A nanobody against a DUF3577 domain-containing protein

An arginine on a loop of the target, a DUF3577 domain-containing protein, lay where the starting nanobody's CDR1 and CDR3 loops met. Every structure and every effect on binding described here came from computational prediction, and none was measured.

Target sequence: MTNLTNNTVTKQFFDLHTTGIGYLNRIREVKVKNGKPYLSCTIAALRGNCQNAEYTYINCNVTGEKAKSLVEKCIEANKANKKILISFCVGDIYAETFTYSTGVKKGNVGINLKARLLKISSIKIDGELKYSDKIEHLENQSEPQHDEELSNVA

Starting nanobody: QVQLQESGGGSVQAGGSLTLSCAASGYVNDILEMGWFRQAPGKENEGVAAIDVLGGSTTYADSVKGRFTISRDNAKDTVYLRMNSLKPEDTAIYYCASYDNYDGETYEYDYWGQGTQVTVSS

Co-folded model of the target and the binder:
């Protein structure tokens, strides 16, 4: 007998979430056999001391609908080599292994972190704030013609 | 998408020093790692050193540890290979390469420079 009490009506997914701040790079469309492409990117997530920051790379499929729109609008900034700093929430982070095929680490096993990019709550491009879910919320409560260019983060 | 240009090669006596440079252009913010390779006449291409672009972590071939240093200038998108205590067996064409693709199960460098000759005489 399936234990239905563990699968509540209001929740269809577990909340294995990771949040942070990182640089958004490698924005690309990935084609699949079914002709249903998906949007992918890499987040260089900042960790440790701000004076001596370290990075954790997370390879993401962009799955949130708002996040998809925001990432797509960053493509031009990425092509222009601008620094795109985001506040993010990723889901279902997991590790895959790979084998180095060339170079000084050839034959060694490495770790590739993967996740689903669920939400972007802010975007700075070259230090300038271009999107914030707090500011968008406030702008959407104001007069319609004051709609900020939140959809144009590039 | 990424273009790499090496410089700094030349001839030097054994025990001497050289510094190679590799300037990256194009979509440089997508680069995750840069490395140096070399190919001596009649030999296979071998990895020499690598640097993680954002984190700065470095790795070296055993044959060059303690003699070669890889470093990166964040402001110029340029990687350096400082080669000290050079030996005749270091004679090779040195290539810069970059990796910007973590897709798939293999870790292969995507872009390569044209190479710069280093010759170390006895």
């Amino acid at each position: 007998m399936t234990n239905l009490t563990n699968n509540t009506v209001t929740k269809q997914f577990f909340d294995l979430h990771t949040t942070g701040i990182g640089y958004l790079n490698r924005i690309r469309e990935v084609k699949v056999k079914n002709g249903k492409p998906y949007l992918s990117c890499t987040i260089a997530a900042l960790r440790g001391n701000c004076q001596n920051a370290e990075y954790t790379y997370i390879n993401c499929n962009v799955t949130g609908e708002k996040a998809k729109s925001l990432v797509e609008k960053c493509i031009e900034a990425n092509k222009a080599n601008k620094k795109i700093l985001i506040s993010f929430c990723v889901g279902d982070i997991y590790a895959e292994t790979f084998t180095y095929s060339t170079g000084v680490k050839k034959g060694n096993v490495g770790i590739n972190l993967k996740a689903r990019l669920l939400k972007i709550s802010s975007i700075k491009i070259d230090g300038e704030l271009k999107y914030s879910d707090k500011i968008e919320h406030l702008e959407n409560q104001s007069e319609p013609q004051h709609d900020e260019e939140l959809s144009n983060v590039a | 998408q990424v273009q790499l240009q090496e410089s700094g090669g030349g001839s030097v006596q054994a025990g001497g020093s050289l510094t190679l440079s590799c300037a990256a252009s194009g979509y440089v913010n997508d680069i995750l790692e840069m490395g140096w390779f070399r190919q001596a006449p009649g030999k296979e291409n071998e990895g020499v050193a690598a640097i993680d672009v954002l984190g700065g972590s470095t790795t070296y071939a055993d044959s060059v540890k303690g003699r070669f240093t890889i470093s990166r200038d964040n402001a110029k998108d340029t990687v350096y290979l400082r080669m000290n205590s050079l030996k005749p067996e270091d004679t090779a064409i040195y290539y810069c390469a970059s990796y910007d693709n973590y897709d798939g199960e293999t870790y292969e460098y995507d872009y390569w420079g044209q190479g710069t000759q280093v010759t170390v005489s006895s």

Numbering is sequential along each chain and follows no antibody scheme. The arginine was target Arg26. Beyond it, CDR1 reached the target segment from Asn78 to Lys82, CDR2 covered target Tyr55 and Tyr57, and CDR3 paired with the target backbone at Thr99 and Ser101. Each variant was made from the current lead, initially this nanobody, and compared with it.

1. With Gly26Asp + Leu32Glu + Leu54Thr in place, the nanobody was predicted to bind far worse. Binder Gly26 had made a backbone hydrogen bond to target Asn81, while the two leucines together covered target Arg26, Tyr55 and Tyr57. Polar replacements may have suited those aromatic faces poorly, but the variant could not be placed reliably, and no single mutation could be blamed.

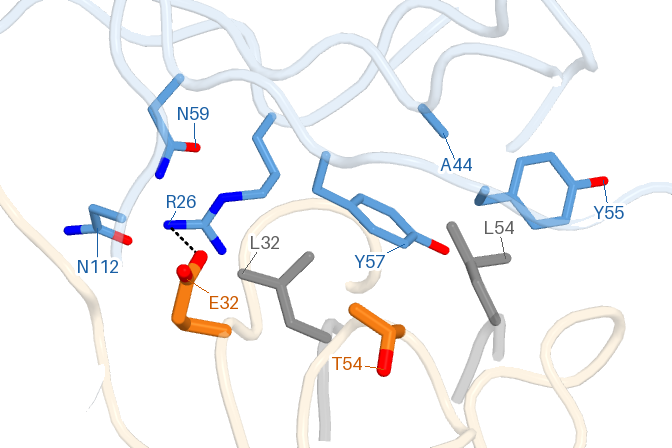
Leu32Glu and Leu54Thr near target Arg26, Tyr55 and Tyr57, with old side chains in gray, new ones in orange and target residues in blue. Here and below, any dashes link polar atoms that lie close in one sampled model; some don't hold up in repeat predictions, and the text doesn't count them.

2. Benchmarked against the current lead, Gly26Ala + Tyr27Asp + Leu54Ala ranked far lower for predicted binding. It removed the ring that had rested on target Lys79 and shortened the leucine over target Tyr55 and Tyr57. Lost packing or a less flexible CDR1 backbone could have been responsible, though there was no trustworthy complex to inspect.

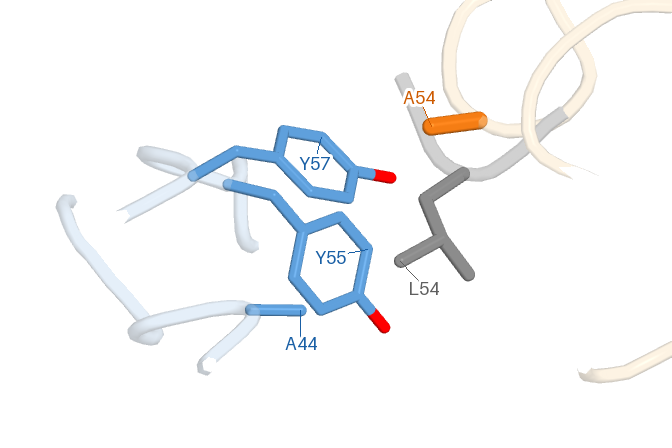
Leu54Ala beside target Ala44, Tyr55 and Tyr57.

3. According to the model, Asn29Thr + Tyr109Thr likely diminished binding. Binder Asn29 had hydrogen-bonded to the backbone of target Asn81 and Lys82. Threonine stayed against Asn81 but lost Lys82 and bonded to target Asn78, which binder Asp30 released. The CDR3 mutation removed a glancing contact with target Thr102, and binder Asp100 lost its backbone bond to target Arg26. The rearranged network may simply have been a poorer fit.

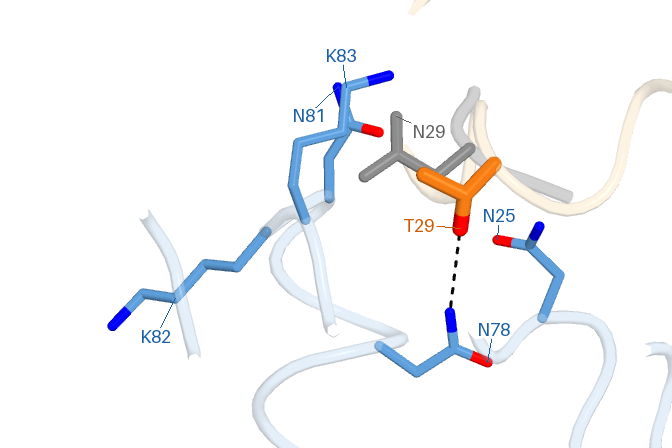
Asn29Thr among target Asn78, Asn81, Lys82 and Lys83.

4. Carrying Glu33Asp + Tyr102Arg, the nanobody was expected to bind worse. Binder residue 33 kept its salt bridge to target Lys105, and residue 102 its backbone bond to target Asn112. In CDR1, packing on target Asn81 diminished while a bond to target Lys83 appeared. The contacts offered no clear explanation, although a new positive charge near target Arg26 might have been unfavorable.

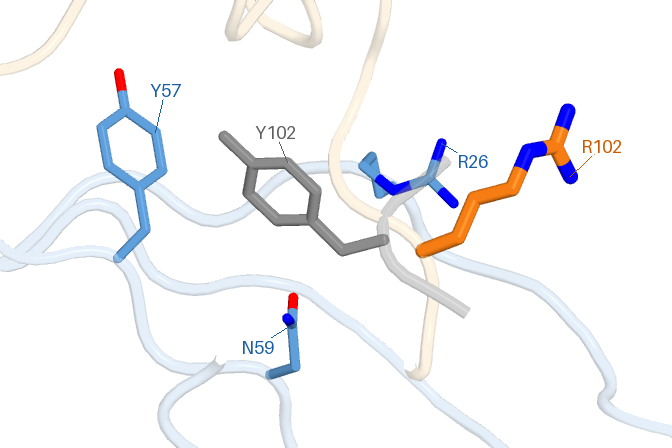
Tyr102Arg with target Arg26, Tyr57 and Asn59.

5. The Tyr27His + Asp30Glu + Asp103Gly variant ranked far below the current lead for computed binding. Binder Tyr27 had lain on target Lys79, binder Asp30 had linked target Arg26 and Asn78, and binder Asp103 had paired with target Arg28. No dependable arrangement emerged, perhaps because CDR1 and CDR3 were disturbed at once.

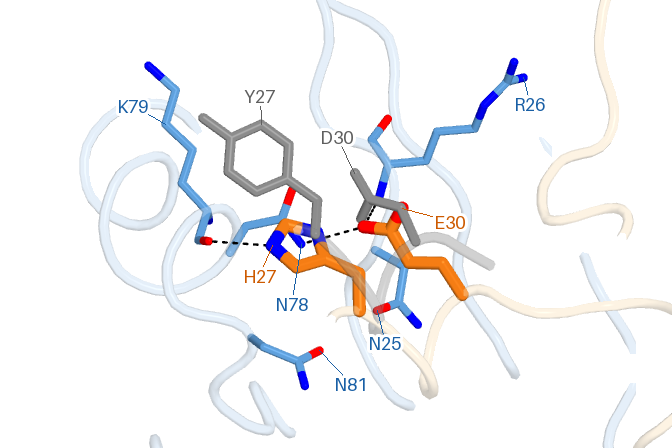
Asp30Glu and Tyr27His near target Arg26, Asn78 and Lys79.

6. From what the model said, Tyr107Phe likely had little effect on binding, and it was not kept. The CDR3 ring still lay against target Phe98 and Tyr100, and backbone bonding persisted to target Ser101, though not to Thr99. The hydroxyl therefore seemed dispensable.

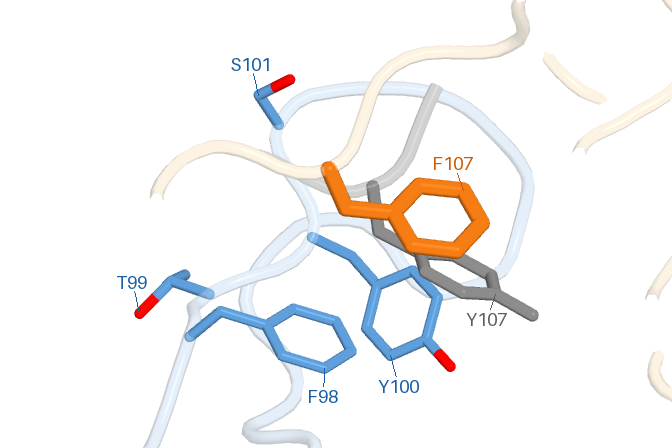
Tyr107Phe alongside target Phe98, Thr99, Tyr100 and Ser101.

7. With Tyr27Phe + Glu33Arg + Leu54Lys, predicted binding was far worse. Binder Glu33 had formed a salt bridge with target Lys105, so reversing its charge could have introduced repulsion. The other mutations altered side chains resting on target Lys79, Tyr55 and Tyr57, however, and no reliable complex was available to test that reading.

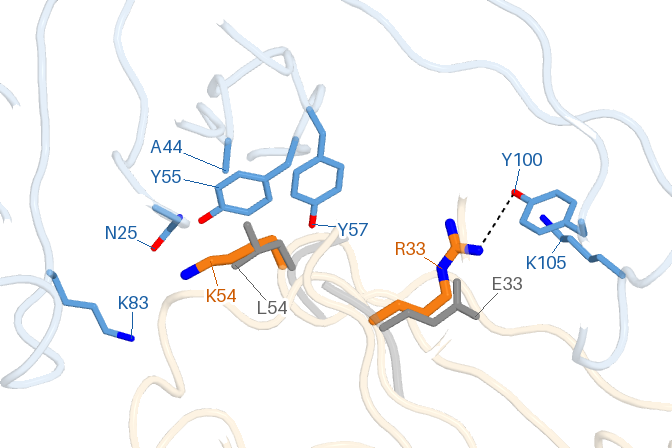
Leu54Lys and Glu33Arg with target Tyr55, Tyr57, Tyr100 and Lys105.

8. Set against the current lead, Leu32Val + Glu33Ile + Gly55Asn ranked lower for modelled binding. None of the new residues held a consistent contact. Valine gave up the packing on target Arg26 and Tyr57, isoleucine could not pair with target Lys105, and asparagine lost glycine's faint touch on target Tyr55 and Tyr57. Binder Asp30 also released target Asn78. Lost reach and lost charge were both plausible causes.

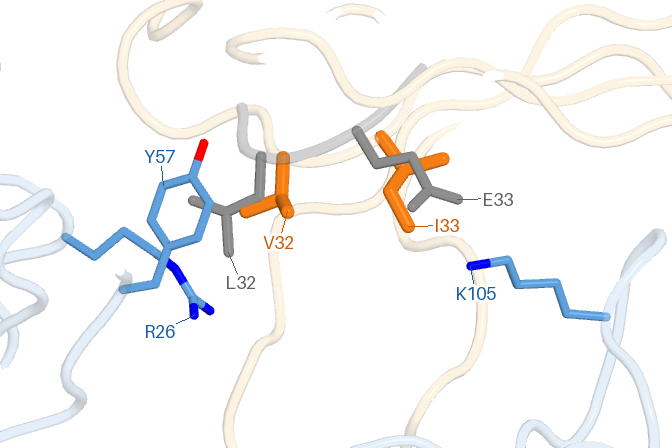
Leu32Val and Glu33Ile near target Arg26, Tyr57 and Lys105.

9. The model suggested that Leu32His left binding about the same, so the starting nanobody remained the current lead. Histidine packed against target Tyr57 but no longer against Arg26, and binder Tyr102 gained a backbone bond to target Asn59. The leucine's contact with the arginine appeared not to be essential.

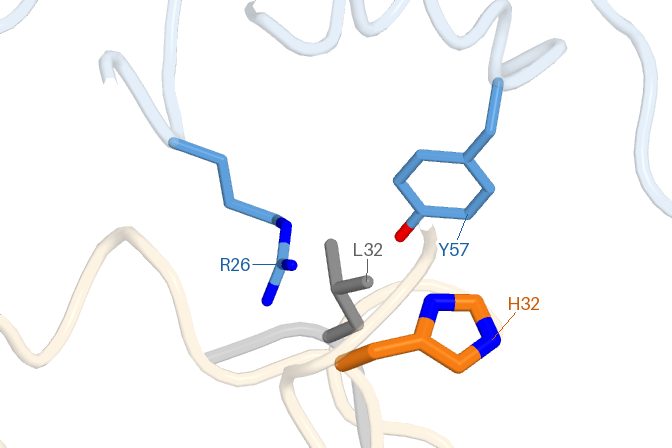
Leu32His beside target Arg26 and Tyr57.

10. With Asp52Glu + Asp103Glu in place, the nanobody was predicted to bind better and became the current lead. Each acid grew by one methylene. In CDR2, residue 52 traded its contacts with target Tyr57 for a salt bridge to target Lys105. In CDR3, residue 103 traded its salt bridge to target Arg28 for a hydrogen bond to target Ser40. Extra reach probably helped, though neither mutation was tested alone.

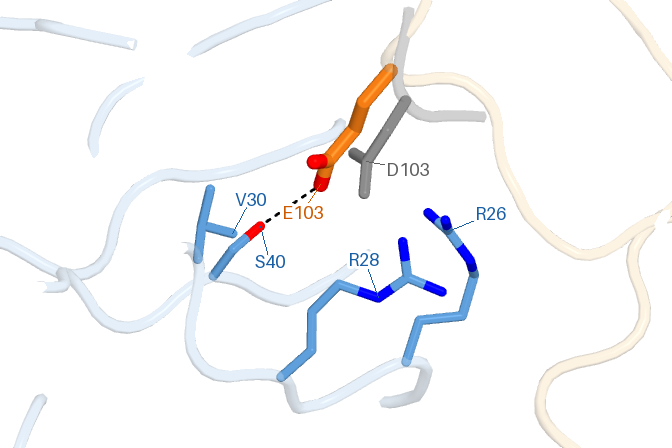
Asp103Glu with target Arg26, Arg28, Val30 and Ser40.

11. The Ala50Met + Glu108Ser variant ranked about level with the current lead for predicted binding and was not carried forward. Methionine packed against target Val104 and Lys105, where alanine had only grazed the valine, and binder Glu33 gained a bond to target Tyr100. Binder residue 108 stayed marginal beside target Ser101 and Thr102. The added contacts brought no evident benefit.

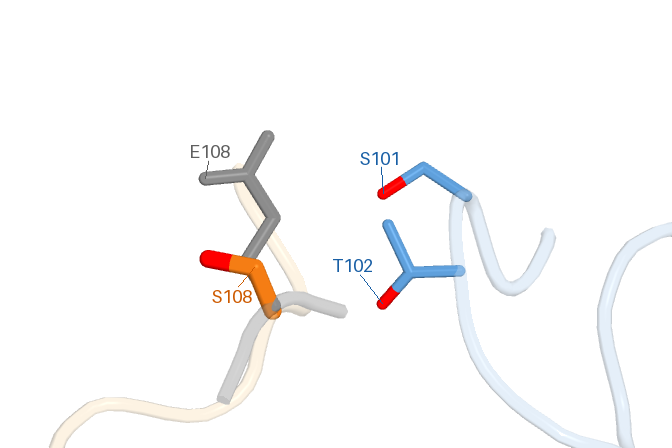
Glu108Ser near target Ser101 and Thr102.

12. By the model's account, Ser57Arg + Glu105Asp + Tyr107Val likely enhanced binding, and all three were kept. Valine preserved the packing on target Phe98 and Tyr100. Backbone pairing that had lapsed in the current lead returned, joining binder Asp105 to target Thr99 and binder Val107 to target Thr99 and Ser101. Valine favors extended strands and may have steadied this pairing, but its contribution was not isolated. Binder residue 57 had no stable contact before or after.

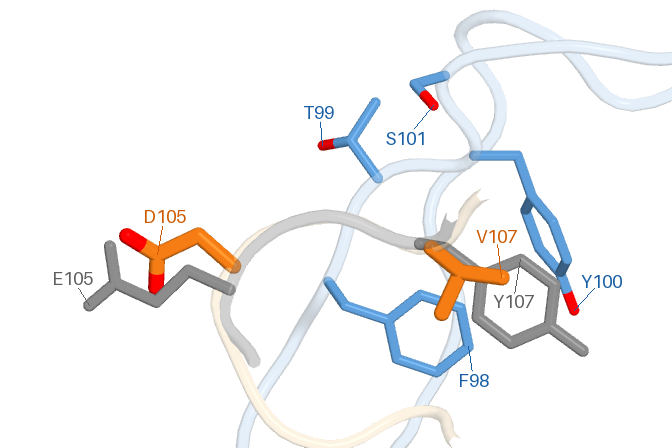
Tyr107Val and Glu105Asp along target Phe98, Thr99, Tyr100 and Ser101.

13. With Leu54Arg alone, the nanobody was expected to bind better, and this variant became the current lead. Arginine retained leucine's packing on target Tyr55 and Tyr57, extended to Tyr23 and Ala44, and hydrogen-bonded to Asn25. Its long chain and flat guanidinium group probably suited this tyrosine-rich surface. Contacts also shifted around target Arg26, which gained a salt bridge from binder Asp100 but lost packing from binder Leu32 and a hydrogen bond from binder Asn101.

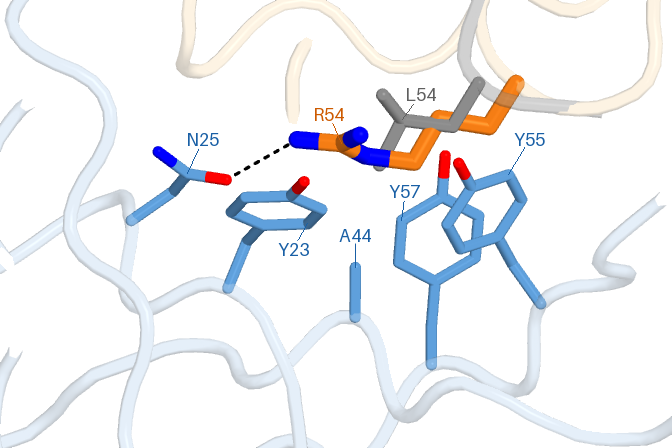
Leu54Arg among target Tyr23, Asn25, Ala44, Tyr55 and Tyr57.

14. Benchmarked against the current lead, Tyr99Phe + Asp100Thr + Asn101Ser ranked higher for computed binding and replaced it. Binder Phe99 settled against target Tyr100, which the tyrosine had only brushed, and binder Glu33 engaged the same residue as binder Val107 left it. At target Arg26, threonine offered a hydrogen bond in place of the salt bridge, while serine kept the packing. A closer fit around target Tyr100 may explain the gain, but the credit belonged to the set.

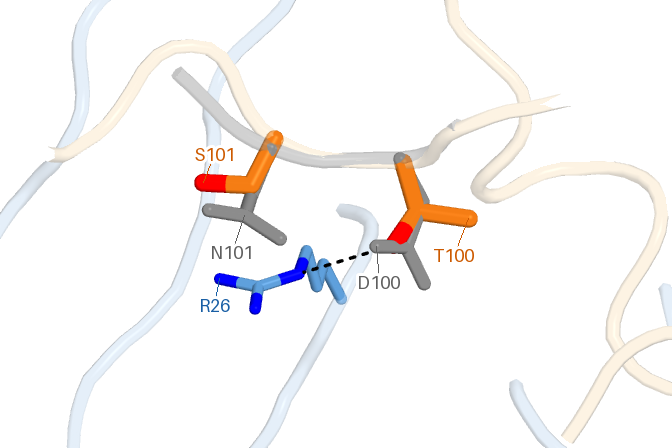
Asp100Thr and Asn101Ser beside target Arg26.

15. The model indicated that Asp30Ser likely weakened binding, and it was dropped. Serine still touched target Arg26 but lost aspartate's hydrogen bonds to that residue's backbone and to target Asn78. Binder Val28 and Ser101 also lost packing. As a lone mutation, it suggested that the aspartate tied these two parts of the site to CDR1.

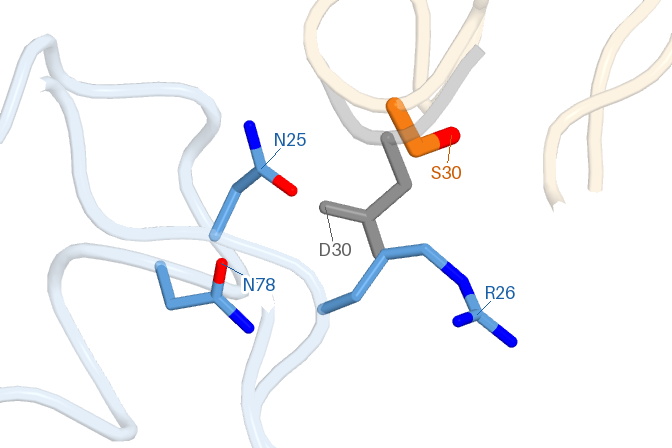
Asp30Ser with target Asn25, Arg26 and Asn78.

16. With Glu52Asp + Tyr102Ser + Tyr109His, the nanobody was predicted to bind far worse. Binder Tyr102 had by then packed against target Tyr57, Phe98 and Asn112, whereas serine reached only Phe98. Binder Asp52 kept the salt bridge to target Lys105, and histidine lost a slight contact with target Thr102. Binder Asp30 and Glu33 also let go of target Asn78 and Tyr100, respectively. Removing the ring at binder position 102 seemed the likeliest cause, though it was not tested separately.

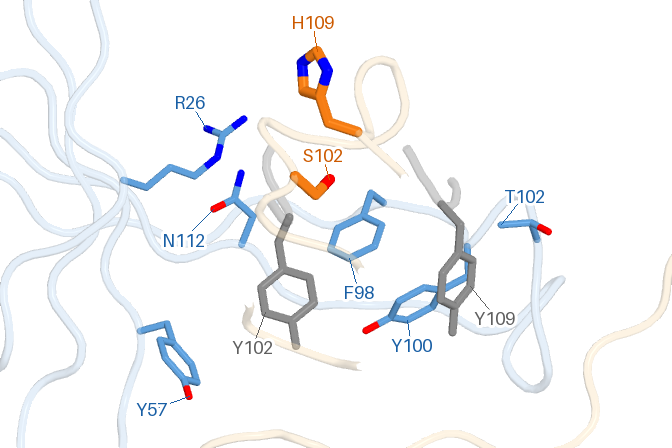
Tyr102Ser and Tyr109His near target Tyr57, Phe98, Thr102 and Asn112.

The best design overall was variant 14, which ranked far above the start for predicted binding and had a confidently modelled interface. It carried Asp52Glu + Leu54Arg + Ser57Arg + Tyr99Phe + Asp100Thr + Asn101Ser + Asp103Glu + Glu105Asp + Tyr107Val.

Final nanobody: QVQLQESGGGSVQAGGSLTLSCAASGYVNDILEMGWFRQAPGKENEGVAAIEVRGGRTTYADSVKGRFTISRDNAKDTVYLRMNSLKPEDTAIYYCASFTSYEGDTVEYDYWGQGTQVTVSS

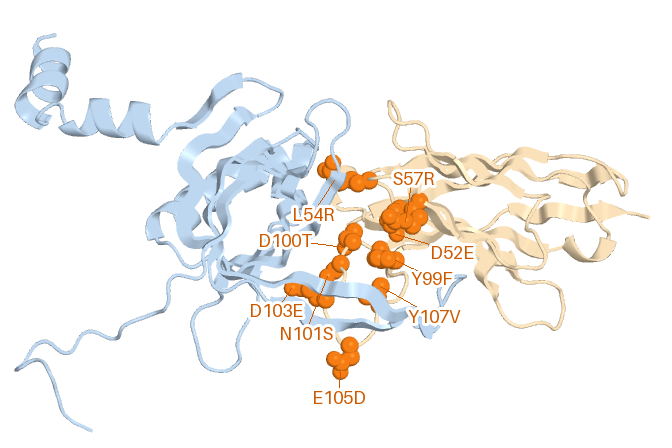
The whole final complex, with the target in pale blue, the binder in pale orange and side chains that differ from the start as orange spheres.

The predictions favored a binder that met this target's basic residues with acids: Glu33 and Glu52 at target Lys105, and Glu103 at target Arg26 and Arg28 in the final complex. In CDR1 they favored the short hydrogen-bonding side chains of Asn29 and Asp30. The target's aromatic residues were best covered by large side chains, with binder Arg54 on Tyr55 and Tyr57, binder Tyr102 on Tyr57 and Phe98, and binder Phe99 on Tyr100. Elsewhere in CDR3, small polar residues at 100 and 101 fitted beside target Arg26, while Asp105 and Val107 supported backbone pairing. Leucine or histidine served at binder position 32.

The clearest evidence, from single mutations, was for installing binder Arg54 and keeping binder Asp30. Less certainly, because the mutations came in groups, the predictions argued against replacing binder Gly26 or Tyr27, shrinking residue 54, removing the acid at 33, or giving up the ring at 102.